Student: What is the target, and where does the binder sit?

Tutor: It is an acyltransferase family protein from Cyanophyceae. A nanobody is modelled against a site made mostly of helices and loops. All structures and outcomes here are computed, with no experiment behind them.

Student: The target sequence is: MGSFAAFSANSALSWPPDPRTLAQLLLTLFQTEVWVEGKEHVPAGPLVVVSNHRSFLDAPVLIAGLDRPIRFACHYYLAQVPLLREIALALDCIPLKQGSRQQIHFFRQAQASLAAGVGVGIFPEGAEQITRETSPGEVGRFQPGFAHLALAAAVDPLPILPVAVWAQEEWRGMDIPMAFFRWFDPTEPRFQQEGGHPVVLYRRVVLRVGSPLWVGRKQRQGSRRERMQVIQELTAAAREQVRLGLAER

The starting nanobody is: EVQLVESGGGLVQPGGSLRLSCAASGFTYNSSVASWVRQAPGKGLEWVATIDTSGMGTDYVDSVKGRFTISRDNAKKSLYLQMNSLRAEDTAVYYCAAYEMIMAVFPKALVYRGQGTLVTVSS

Predicted starting complex, target first:
């Protein structure tokens, strides 16, 4: 039972393009081969995908490999830069701005997407992880935002799907100077650092799909303290699944 | 004005069939992913089925596989749910939902949901 039945050549001709089709075209452009282990773990319907994050190719890799419409969080400044704006539109990102009010906007968009049957993807290591040089097996601390999202979602039940993005073969591109990004947003604190933004390009990448963490009525019931404990447990479990996927050979 | 209007709900006996319809207007339905979601009394919102823009990619929650068929008619800007072999646990308000990507200066994704149609499965 191949995944070809879920993708047809006719969907590539629709306008606007299917994000899965664009993800596959981007991977072809960058000559990225994607392999998937544990694809049978991917639940039907809306889900929250969480993974480690090392490359701008991570979202396309996950969308293409999981063969699902998934809206990933992306930084709002990408929508300000020509060409990057068109790519972010085509990948159907949910813009995420700095600040508590912008976090509420992201949260509402993600909730609406889940309620419409569309997946949401989050890189819980935070944006600082991608701006520093990392190894393929490295996973940072996970912020708990995805677990808060899952508990607050109206969709019941809702799975959190941890996926390890393991780079079997990669290139390190030339750093992009922070001055380039400052041109488009001179007030962004990340761009005030000296040096460059590393660029990691995957040649071969293995997605290792972990076991879904289901959020239902049981996880959502209880006192505020009990719900916070559930959030901590989900965050730790999701990170451990990603860590184990990166440790496999 | 954006509208999603569900119809076709009603009272039906266990084992019976119903066909739900959703008429879409005021947005680019043909380039939207469309879904049916449902909410049983006192329960959360359960995703039921999704259909891609082409009408060929479909997916279903396990509890309805083999019994329900989602379809769309892009010429009529309509979404359908054929529900066969209905069970008491299928009793819910059924909502049509659509997810539209607007290609504008800034990325903008709009999610629309109708007011729902009640399906009651009871002897």

Numbering runs sequentially along each chain, without an antibody scheme, and the parent is the best design so far. Binder Y99, in CDR3, hydrogen-bonds to target R71 and D92 and lies against R71 and V118. What does Y99E do to the strength of the complex?

Tutor: It is predicted to weaken it, and no reliable pose emerges. Glutamate probably cannot replace the ring's packing, and it brings negative charge near target D92.

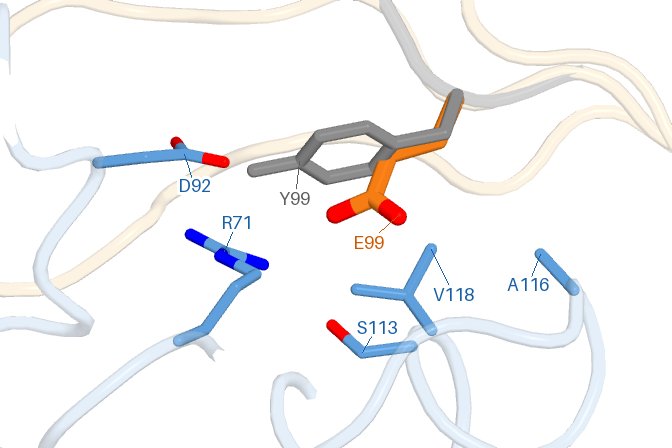
Y99E laid onto the parent's pose near target R71, D92 and V118, with the old side chain gray, the new one orange and target residues blue. Throughout, dashed lines are the polar contacts of just the one model drawn; the text follows the consensus of the predictions, so the two can differ.

Student: Binder V105, in CDR3, has no consistent contact. Is V105D favourable for binding?

Tutor: No, it is predicted to be unfavourable. The binder's placement becomes uncertain, so contacts cannot explain why, though this loop position may tolerate charge poorly.

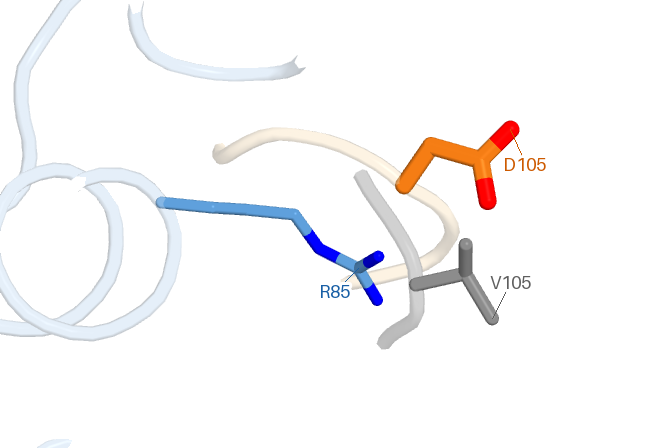
V105D beside target R85.

Student: In CDR3, M101 rests on target D92, while binder A104 and L110 have no regular partners. Do M101Y, A104R and L110S together improve or spoil binding?

Tutor: They greatly improve predicted binding, and this variant becomes the parent. Y101 lies against target P16, P19, L22, A90 and D92 and hydrogen-bonds to the A90 backbone. R104 grazes target L89 and S110 grazes target R71, while binder Y99 loses its hydrogen bond to R71. The broader packing may help, but no edit can take sole credit.

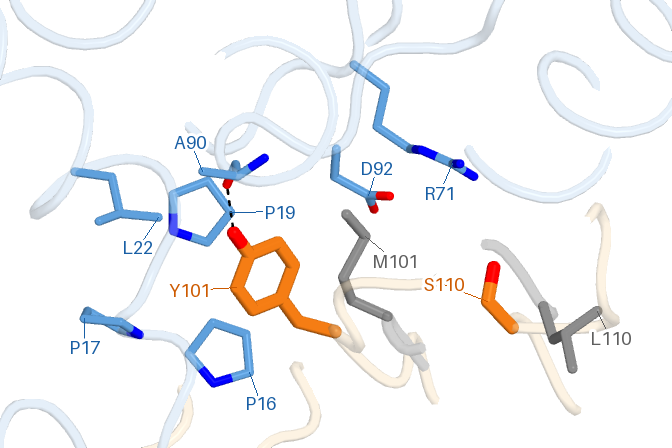
M101Y and L110S with target P16, P19, L22, R71, A90 and D92.

Student: Binder F106, in CDR3, touches target A79 in the starting design but has no lasting contact in this parent. What does F106E do to the complex?

Tutor: Nothing notable in the prediction, so the parent stays. E106 finds no partner either, which may explain the tolerance. Elsewhere, the backbone of binder N30 gains a hydrogen bond to target S14, and binder Y101 leaves target L22.

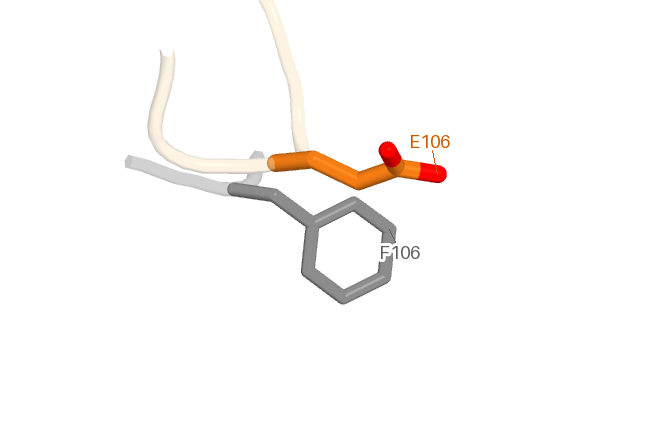
F106E, with no target residue near enough to draw.

Student: S35 in CDR1 hydrogen-bonds to the backbone of target A116, S54 in CDR2 brushes target S11, and binder Y101 covers the patch around target P19 and D92. Are S35K, S54L and Y101K favourable?

Tutor: No, they are predicted to be strongly unfavourable, leaving no dependable pose. Lysine may be too long at 35 and a poor substitute for a ring at 101, but the effects cannot be separated.

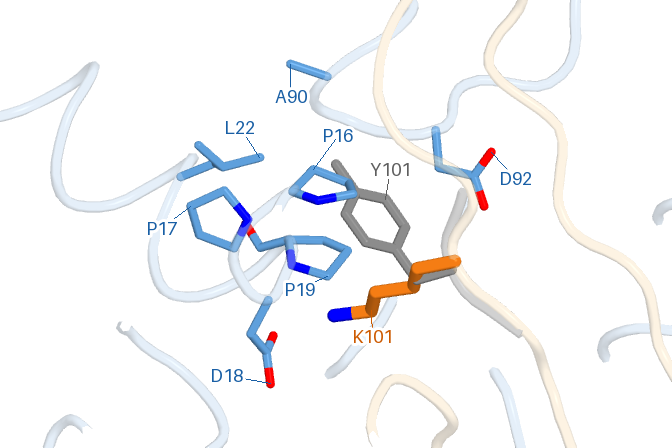
Y101K laid onto the parent's pose among target P16, P19, L22, A90 and D92.

Student: Binder D52, in CDR2, forms a salt bridge with target R20. Does D52L improve or spoil binding?

Tutor: It is expected to spoil it. L52 only skims target R20 and P69, and binder framework residue L45 stops packing against target A154. Losing the charge pair is the likely cause.

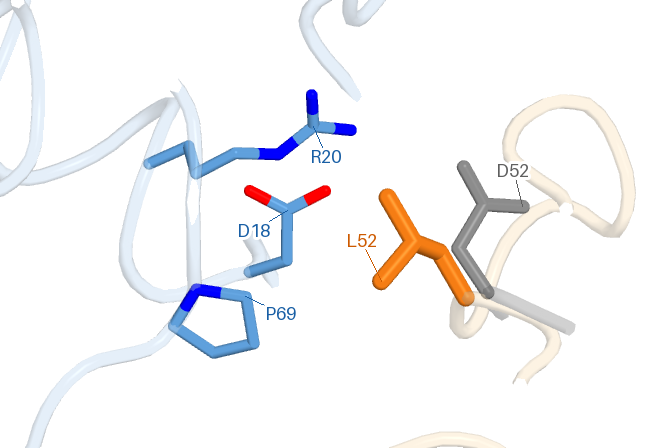
D52L near target D18, R20 and P69.

Student: N30 and S31 in CDR1 lack steady contacts, as does binder F106, while Y101 retains its packing and its bond to target A90. What do N30S, S31I, Y101M and F106E do to the complex?

Tutor: They strengthen it in the model, and all are carried forward. M101 packs against target P16, P19, A90 and D92 without the hydrogen bond. S30 brushes target S14, W15 and P16, while I31 and E106 have no steady partners. Binder V33 now meets target P69 and V118, and binder Y99 regains its bond to R71. The gain may come from this resettling, and tyrosine at 101 appears dispensable.

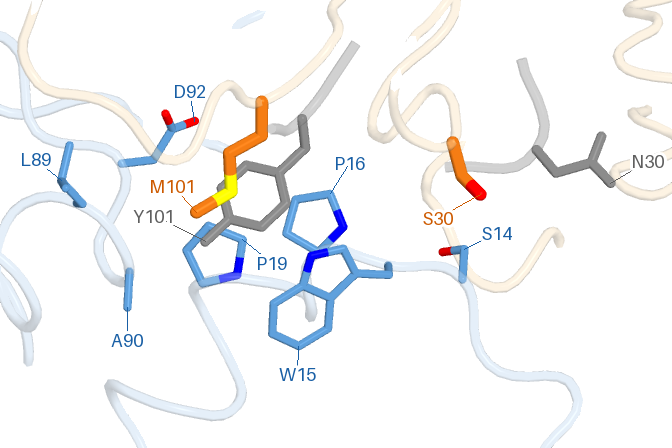
Y101M and N30S with target S14, W15, P16, P19, A90 and D92.

Student: Binder E100, in CDR3, makes no sustained contact. Is E100Q a favourable change?

Tutor: Yes, it is predicted to be favourable, and it joins the parent. Q100 makes no sustained contact either, and binder P107 loses its packing against target H105, so contacts do not explain the gain. Removing a negative charge might suit the loop.

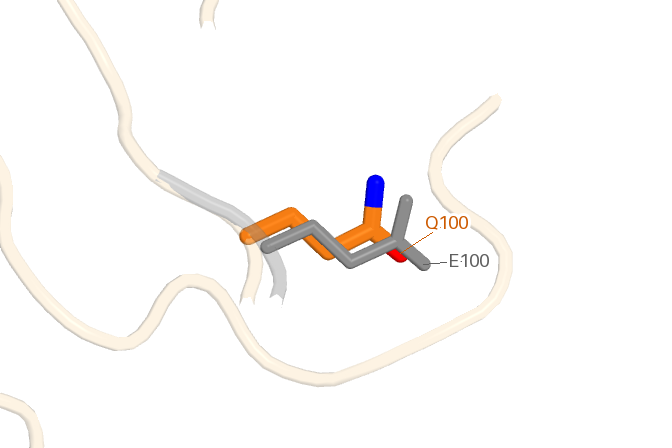
E100Q, with no target residue within drawing range.

Student: Binder M103, in CDR3, nestles against target W15, P16, L89 and A90. Does M103W improve or spoil binding?

Tutor: It badly spoils predicted binding. W103 keeps the other partners but loses L89. Flexible methionine probably fits this hydrophobic patch in a way that a large, rigid ring cannot.

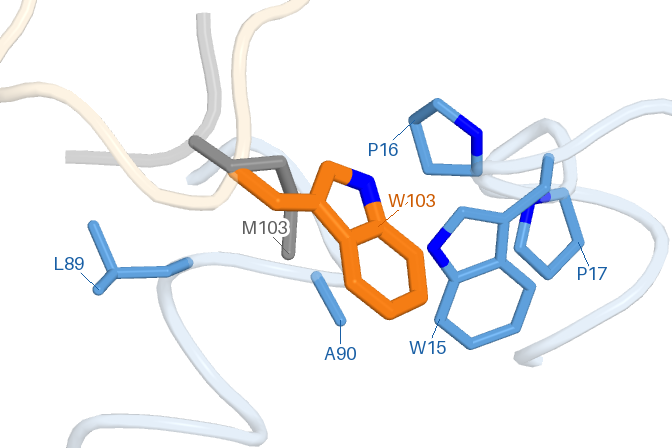
M103W among target W15, P16, L89 and A90.

Student: Binder S30 lightly touches target S14 and W15, G57 in CDR2 has no regular contact, and binder R104 grazes target L89. What do S30D, G57R and R104L do to the complex?

Tutor: They are predicted to weaken it greatly. D30 forms a backbone-to-backbone hydrogen bond with target W15. R57 makes a salt bridge with target D67 but also presses against the positively charged R20. L104 has no steady partner, and binder M103 trades target L89 for P17. Charge repulsion and that shift may outweigh the new bonds, though no edit is tested alone.

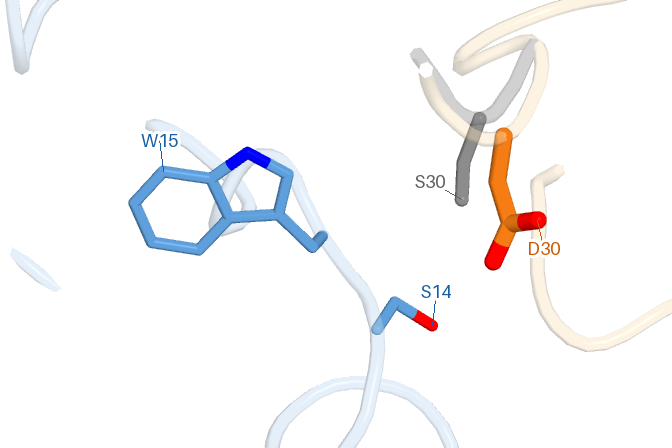
S30D beside target S14 and W15.

Student: In this parent, binder E106 hydrogen-bonds to target Q102. Is E106Q favourable?

Tutor: It is computed to be neutral, so E106 stays. Q106 gives up that bond and just reaches target Q109, suggesting the bond contributes little.

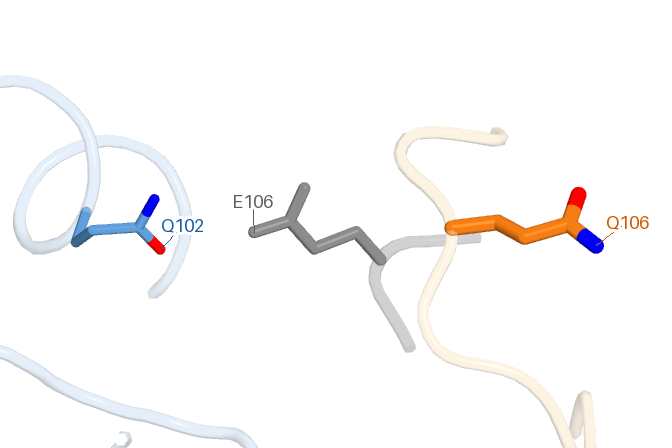
E106Q near target Q102.

Student: Y29 in CDR1 rests on target W15 and P16, and M56 in CDR2 has no consistent partner. In CDR3, V105 now packs against target R85 and L89, and V111 against target A112 and A116. Do Y29I, M56V, V105L and V111D improve or spoil binding?

Tutor: They severely spoil modelled binding. I29 and D111 lose their contacts, V56 gains none, and L105 sits against target A79 and L89. Lost hydrophobic packing at 29 and 111 is a plausible cause, but the blame cannot be divided.

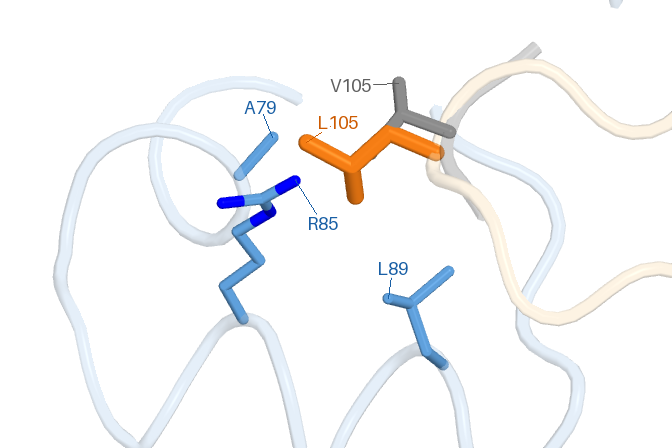
V105L with target A79, R85 and L89.

Student: What does M56Y alone, at that unengaged CDR2 position, do to the complex?

Tutor: Nothing notable is predicted, and the parent keeps M56. Tyrosine also makes no lasting contact, so this position probably matters little to the interface.

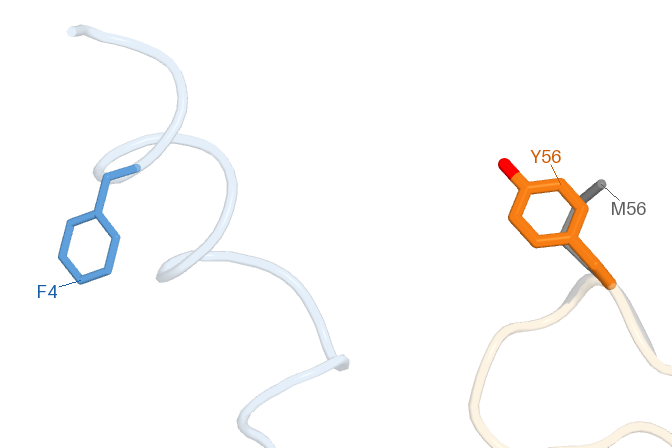
M56Y near target F4.

Student: Binder D52 pairs with target R20, binder Y99 bonds to target R71 and D92, and binder M101 and M103 cover the patch around target P16 and A90. Are D52S, Y99S, M101D and M103F favourable?

Tutor: No, the prediction is strongly unfavourable, with no trustworthy pose. Together they probably remove a salt bridge and important packing while placing a negative charge near target D92. Their individual shares are unknown.

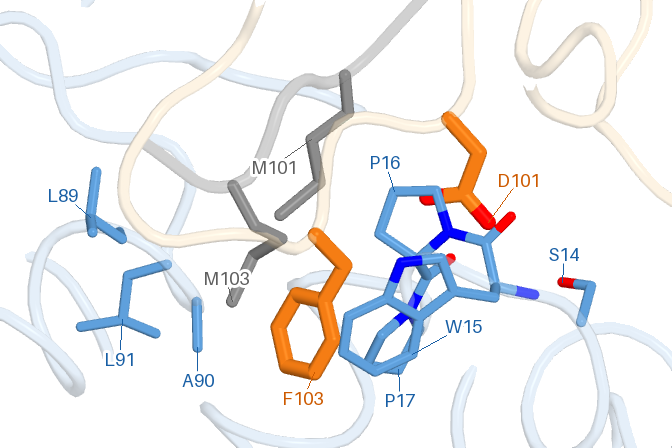
M103F and M101D laid onto the parent's pose near target W15, P16, L89 and A90.

Student: Which design is best overall?

Tutor: The E100Q variant, whose interface is confidently modelled and whose predicted binding is far better than the start's. It carries N30S, S31I, E100Q, A104R, F106E and L110S, with methionine restored at 101.

Its sequence is: EVQLVESGGGLVQPGGSLRLSCAASGFTYSISVASWVRQAPGKGLEWVATIDTSGMGTDYVDSVKGRFTISRDNAKKSLYLQMNSLRAEDTAVYYCAAYQMIMRVEPKASVYRGQGTLVTVSS

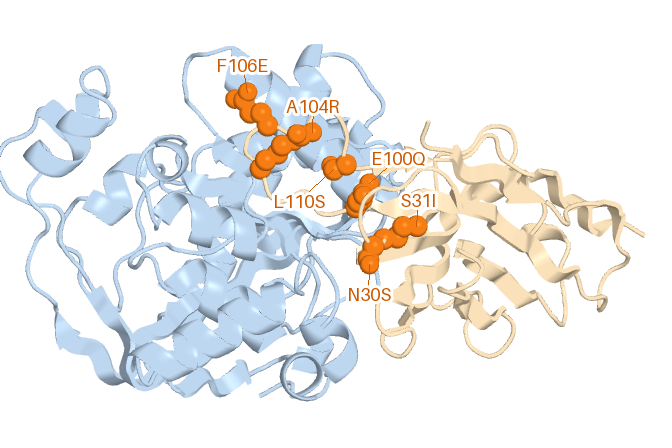
The whole final complex, with the target pale blue, the binder pale orange and side chains that differ from the start as orange spheres.

Student: What does this target want from a binder?

Tutor: The predictions favour aspartate at binder position 52 facing target R20, tyrosine at 99 bridging target R71 and D92, and flexible methionine at 103 against target W15, P16, L89 and A90. Single edits support each. Grouped edits suggest, less firmly, methionine or tyrosine at 101, an aromatic ring at 29, a small polar residue at 35 and valine at 111. The framework also makes modelled contacts, untested by edits, through the backbones of binder G42 and L45 and the packing of L45 and W47.

Neutral glutamine is preferred to glutamate at binder position 100, while 56 and 106 tolerate variety. The predictions argue against acidic residues at 99 and 105, tryptophan at 103 and losing the salt bridge at 52. More tentatively, they favour keeping charge away from 101 and 111, and positive side chains away from target R20.